The target is the KilA-N DNA-binding domain-containing protein from Spiribacter.

Target sequence: MNPPGTALYRHRGVDVATLRQLDQWAAAPKGTAFRAFKRCQAGLVEERDFFVEPIDAPSDAAAAALIERLRADGRLYPSSHVAILLSRAACSRLQVMPGSDGR

Starting binder sequence: MSSSRRLAYWFLEEVQDYIDWVEDDPKNPEDKELYKEDAEEIYRDFARKIDPDDEYYPEVEELFFEAFEKVR

Here is the predicted structure of the unmutated complex.
């Protein structure tokens, strides 16, 4: 069951979620959404379906502010080097679920 | 941001995911040393793809070194 009020963030006019959110919504181990993302990547378009923001070198001030909020809200894994931000449609295409990466 | 820097950040995430996946794999808990060797090989393969003439090459090497510190 997804958390109430499905927490989405706004990035460049798009509602986005992080990979950690997808793992948590699916009750899946860390990395499940990332591996699903890699599997689907050929069919996804950067700057439309997903965005990539280096956590310690965000692309602009708005991205930096978003990273700060994501950290404060616990939406990023501590070991992550990038925030991969997925549109609502991209999240649906990944179909993240427990065991989807063979664990 | 240059192509090499973007690739380095992507690589850092892939190496970290690999290490986390293998260390957390209930099938092979005793193979931790082999996991680190595999991550080092992935790192070396990636390093061969970076343009040594890229003006940000030293910064990219530092990012790779940071990733390597995480697998040590």

Every structure and every change in binding described here comes from computer modelling, not from measurement.

Should I expect R5S+L12I to boost binding? Both mutations lie in the binder's first helix, where R5 grazes target A57 and L12 rests against target H81.

Prediction: No, expect a decline. The mutant has no reliable bound pose, so its contacts are unknown. Isoleucine branches closer to the backbone than leucine and may fit H81 less well, but the loss of the arginine could also matter.

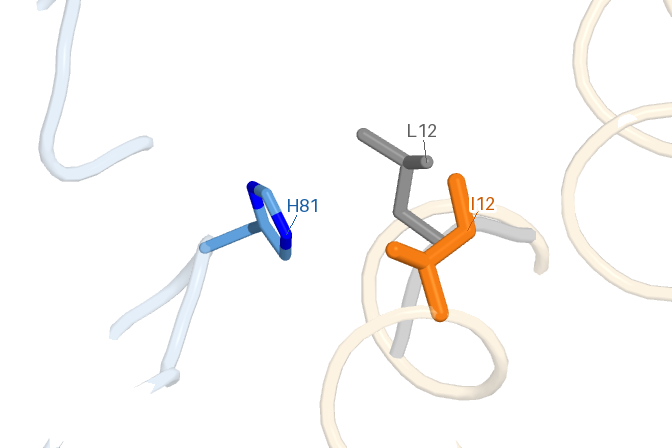
L12I beside target H81, with the old side chain in gray, the new one in orange and the target in blue. Throughout, dashed lines are the polar contacts of just the one model drawn; the discussion ignores those that don't recur across predictions.

Does the W21M+D24E mutant retain less affinity than the parent sequence, still the starting design? Further along the first helix, W21 lies against target R35 and R103, while D24 just brushes R103.

Prediction: Yes, it retains less. The model cannot place it with confidence. An indole ring offers arginines a broad face that methionine lacks, which may matter in this setting, though the two mutations cannot be judged separately.

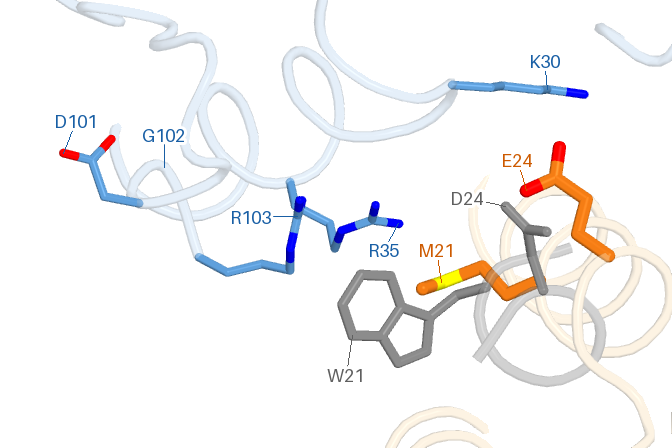
W21M+D24E with target K30, R35 and R103.

Were the binder to carry R6V+L12D, how would it fare? In the parent sequence, R6 forms a salt bridge with target E46, and L12 leans on target H81.

Prediction: Likely worse than the parent sequence. No dependable complex emerges. Valine cannot pair with a glutamate, and aspartate puts a charge where a nonpolar side chain met the histidine ring. Either could account for the drop.

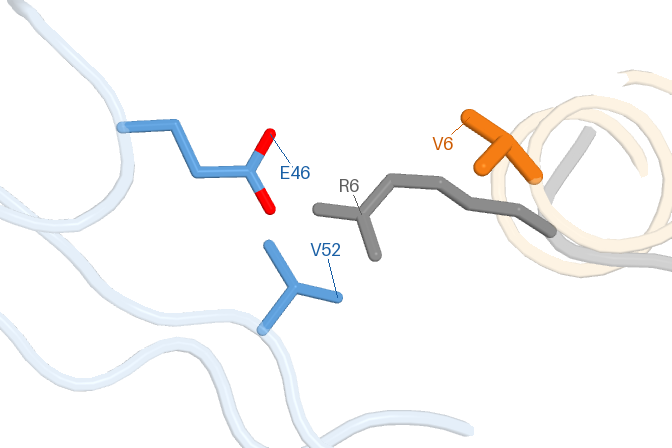
R6V near target E46 and V52, with the mutant laid onto the earlier design's pose.

True or false: L12D alone, replacing the leucine that touches target H81, would favor binding.

Prediction: False; it would disfavor binding. The pose is again uncertain, but this time a single mutation is responsible. Aspartate is short, charged and less suited to a helix than leucine, so it may weaken both the contact with H81 and the helix that presents it.

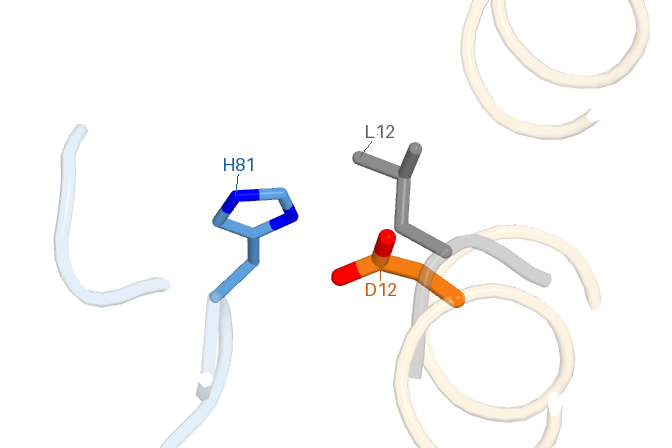
L12D next to target H81.

Should I expect R6K+L12N to strengthen binding? These mutations replace the same two binder residues, the arginine paired with target E46 and the leucine against target H81.

Prediction: No, a decline is likely. The mutant finds no convincing position on the target. Lysine keeps the positive charge but has less reach, and asparagine is neutral but polar. Every mutant that replaces L12 has lost ground, which suggests that leucine's shape and nonpolar surface suit this spot.

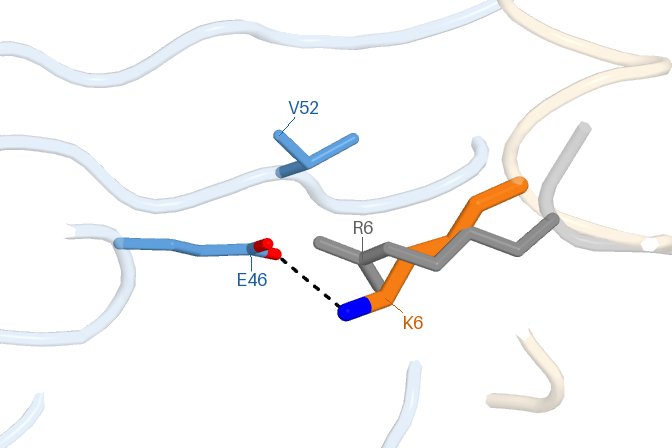
R6K with target E46 and V52.

Does the E14Q mutant have less affinity than the parent sequence? Binder E14, on the first helix, sits against F34 and K38 in a helix of the target.

Prediction: Yes, it has less. Its placement is too uncertain to read contacts from. Glutamine keeps the size of glutamate and drops the charge, so weaker attraction to K38 is a possible cause, at least among the neighbors it has in this sequence.

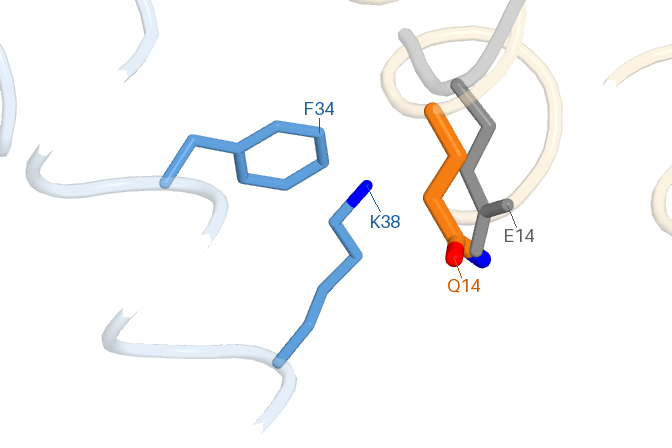
E14Q beside target F34 and K38.

How would a binder carrying D17L+D20E fare? D17 touches target F34 and forms salt bridges with target R35 and K38. One helical turn along, D20 pairs with K30 in a target loop.

Prediction: Likely worse than the parent sequence. No trustworthy pose is found. Leucine might suit F34, but it offers nothing polar to the basic residues nearby, and a longer acid at position 20 may meet K30 differently. The result does not say which matters more.

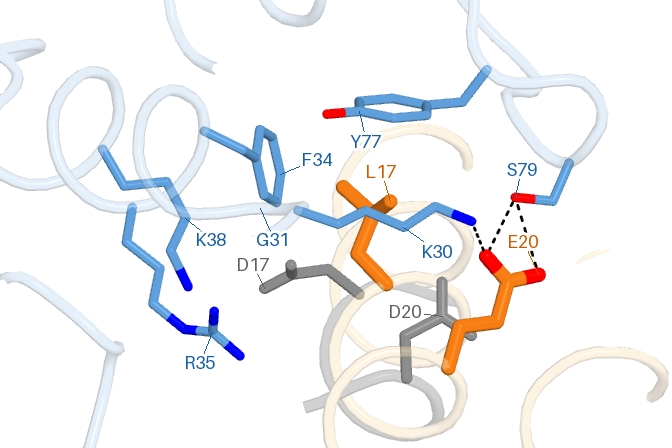
D17L+D20E among target K30, F34, R35 and K38.

True or false: Y9W+D20E would favor binding. Binder Y9 nestles against target P54, D56 and V82 and hydrogen-bonds to D56, while D20 holds its salt bridge to target K30.

Prediction: False; binding would suffer. The model does not settle on a complex. Tryptophan is bulkier than tyrosine and lacks its hydroxyl, so it may fit poorly. However, D20E appears in both this mutant and the last, and could be the cause in each.

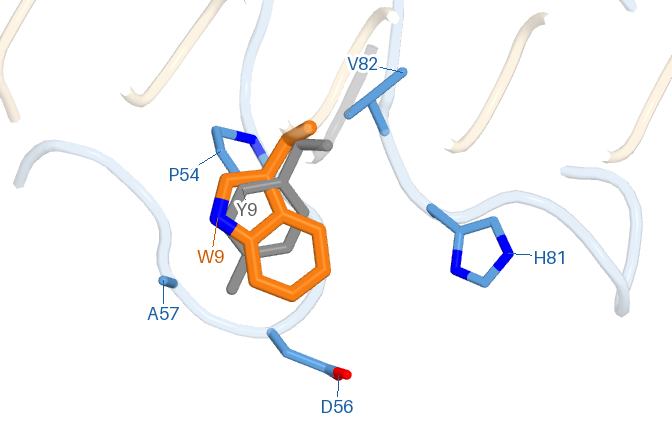
Y9W with target P54, D56 and V82.

Should I expect W10F+D24E to boost binding? Binder W10 occupies a largely nonpolar patch formed by target F37, Q41, V52 and I84. D24 has only its glancing contact with target R103.

Prediction: Yes, a boost is likely, and this mutant becomes the parent sequence. F10 touches the same four residues, while E24 makes no lasting contact. Elsewhere, binder M1 reaches target V52, Y9 reaches H81, and E13 gains a hydrogen bond to the backbone of V82. E13 loses its bond to target S80, and W21 leaves R35. The smaller ring may let the helix seat more comfortably, although neither mutation is tested alone.

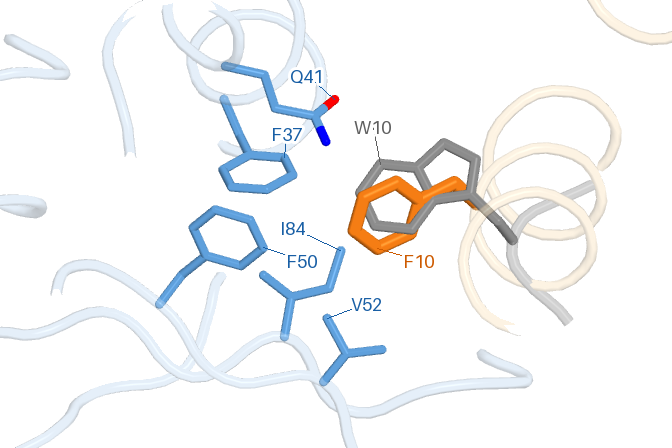
W10F among target F37, Q41, F50, V52 and I84.

Does the E13I+W21I mutant retain less affinity than the new parent sequence? Binder E13 contacts target F34, S80, H81 and V82, with hydrogen bonds to H81 and to the backbone of both H81 and V82. W21 rests on target R103.

Prediction: Yes, it retains far less. It has no credible pose. An isoleucine side chain cannot form hydrogen bonds, so the links from position 13 to the target backbone would be forfeited. That is a plausible cause, though W21I may add to it.

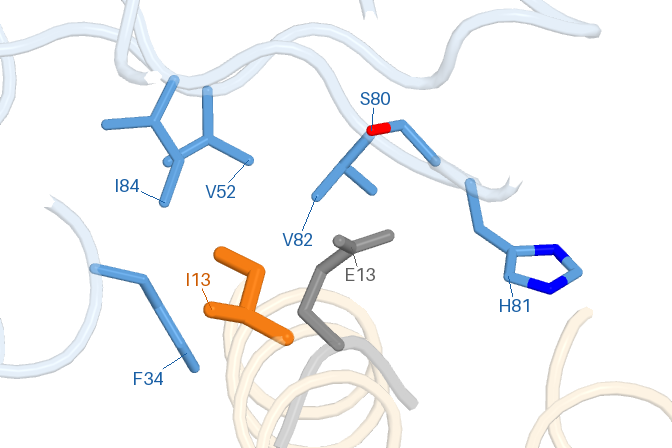
E13I near target F34, S80, H81 and V82.

Were the binder to carry Y9I+F10S, how would it compare with the parent sequence? Y9 lies against target P54, H81 and V82, and F10 against target F37, Q41, V52 and I84.

Prediction: Likely far worse. The mutant cannot be placed reliably. Two adjacent aromatic rings disappear together, and serine in particular is too small and polar to cover the patch under position 10. Lost nonpolar packing probably explains the fall, with each mutation's share unknown.

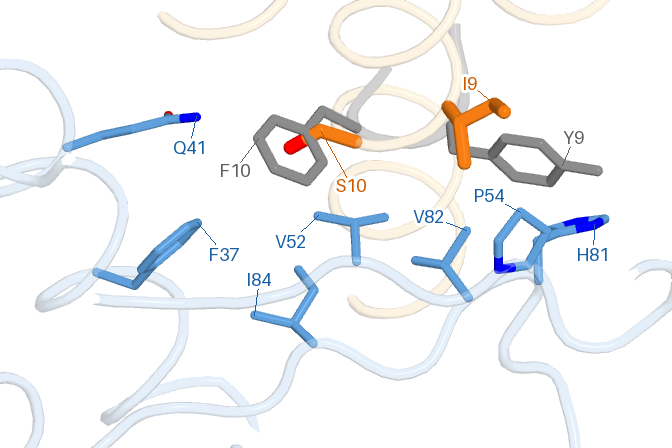
Y9I+F10S with target F37, V52, P54, V82 and I84.

True or false: R6K+D20N would favor binding. Binder R6 lies along target V52 and forms a salt bridge with E46, while D20 forms another with target K30.

Prediction: False; it would disfavor binding. The bound arrangement is unresolved. Asparagine removes the charge that attracts K30, and lysine may not reproduce arginine's hold on E46. These salt bridges sit toward opposite ends of the first helix, so disturbing both could loosen its placement.

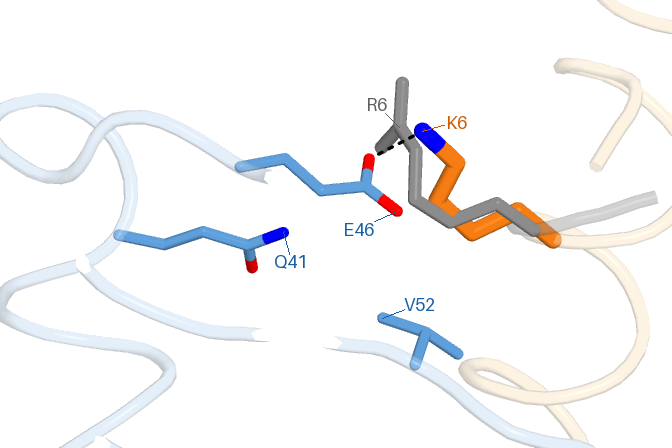
R6K near target Q41, E46 and V52.

Should I expect D17Q+W21M to improve binding? In the parent sequence, D17 touches target F34 and forms salt bridges with target R35 and R103, and W21 lies on R103.

Prediction: Yes, an improvement is likely, and both mutations are carried forward. The binder shifts on the target. Q17 keeps the F34 contact without the salt bridges, and M21 settles against target G31, F34 and R35. Binder E13 regains its hydrogen bond to S80, and Q16 forms one to H81. Binder M1 moves from V52 to A57, while Y9 gives up H81 and V82.

Flexible methionine may fit against this target helix in the shifted pose. Yet W21M was also part of an earlier decline, so any benefit seems to depend on the surrounding residues.

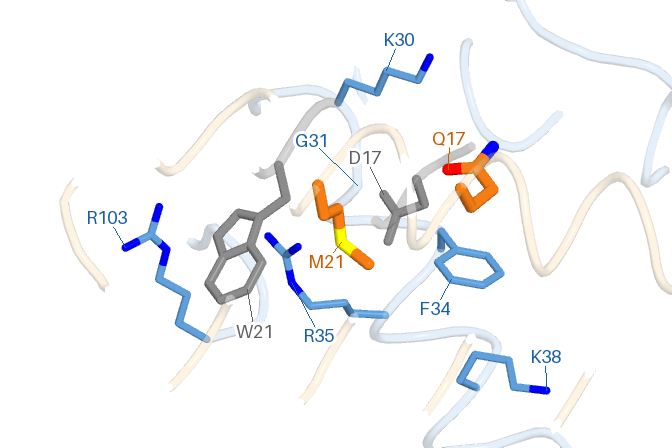
D17Q+W21M with target G31, F34, R35 and R103.

Does the E13W+E24A mutant hold less affinity than this updated parent sequence? Binder E13 touches target S80 and V82 and hydrogen-bonds to S80 and the backbone of H81. E24 only skims target K30.

Prediction: Yes, far less. No clear pose remains. Since E24 does so little at the interface, E13W is the likelier cause: a large ring would crowd the site and could not accept hydrogen bonds as a carboxylate does. The earlier isoleucine mutant points the same way.

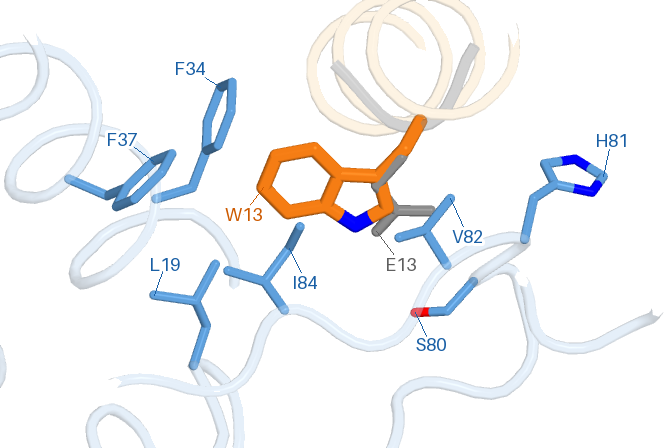
E13W among target F34, S80, H81, V82 and I84.

Were the present parent sequence to carry E14Q, how would it fare? Its E14 rests on target F34 and forms a salt bridge with target K38.

Prediction: Likely far better, and the mutant takes over as the parent sequence. Q14 stays on F34 and exchanges the salt bridge for a hydrogen bond to K38. Binder Y35, on the second helix, now touches target R35.

The same mutation was unfavorable in the starting design, so its value depends on the four mutations adopted since. Perhaps a neutral amide sits more easily beside F34 in the shifted pose, but the contacts alone do not explain so large a gain.

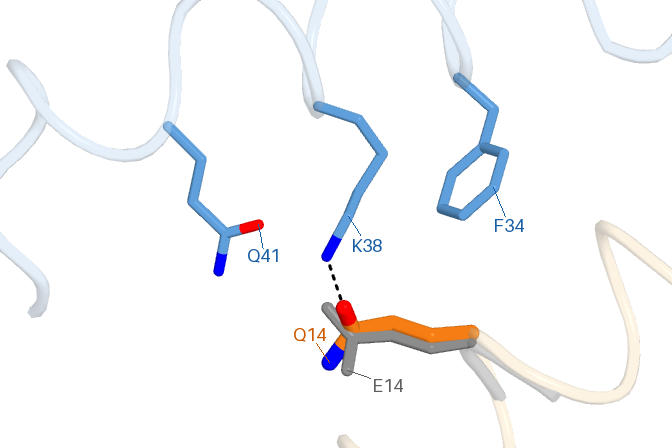
E14Q with target F34, K38 and Q41.

True or false: E13D+D38E would favor binding. Binder E13 touches target S80, V82 and I84, and hydrogen-bonds to S80 and to the backbone of H81 and V82. Binder D38, on the second helix, has no persistent contact with the target.

Prediction: False; binding would be about the same, and the parent sequence stays. D13 keeps both backbone hydrogen bonds and lies against H81 and V82, but loses S80 and I84. Binder Q16 loses its hydrogen bond to H81, and E38 makes no lasting contact either. A carboxylate that reaches the target backbone therefore seems more important than its exact length.

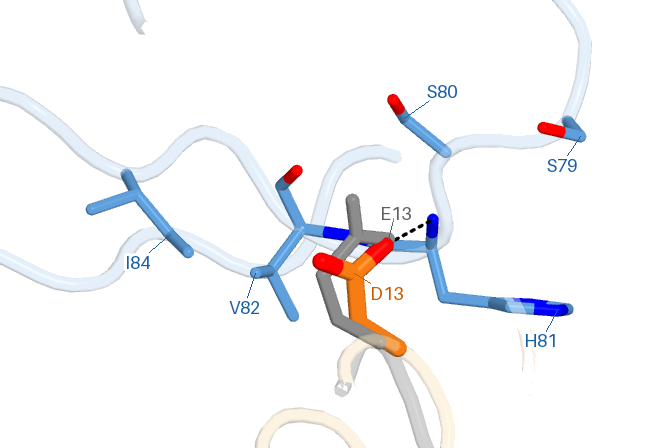
E13D beside target S80, H81, V82 and I84.

The best design overall carries W10F+E14Q+D17Q+W21M+D24E. It is predicted to bind far better than the starting design, with a confidently modelled interface.

Final binder sequence: MSSSRRLAYFFLEQVQQYIDMVEEDPKNPEDKELYKEDAEEIYRDFARKIDPDDEYYPEVEELFFEAFEKVR

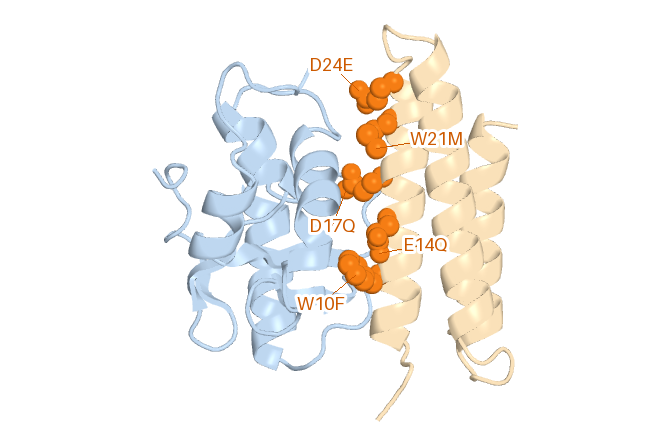
The whole final complex, with the target in pale blue, the binder in pale orange and the side chains that differ from the start as orange spheres.

For this target, the predictions favor a binder whose first helix supplies nearly all the contacts. At its center are phenylalanine at position 10, covering target F37, F50, V52 and I84, and an acid at position 13, bonded to the backbone of target H81 and V82. Beside them, binder Y9 meets target P54, while L12 and Q16 meet H81. Binder R6 and D20 pair with target E46 and K30, and both appear worth keeping, though neither is mutated alone.

Around target F34, the favored side chains are uncharged: glutamines at 14 and 17, tyrosine at 18 and methionine at 21. The mutations here are best adopted together, since E14Q and W21M each also appear in a predicted decline.

The predictions argue against nonpolar or bulky replacements at 13, stripping the rings from 9 and 10, and replacing L12, particularly with aspartate. They also caution against preserving every salt bridge, as the best design gives up those at 14 and 17.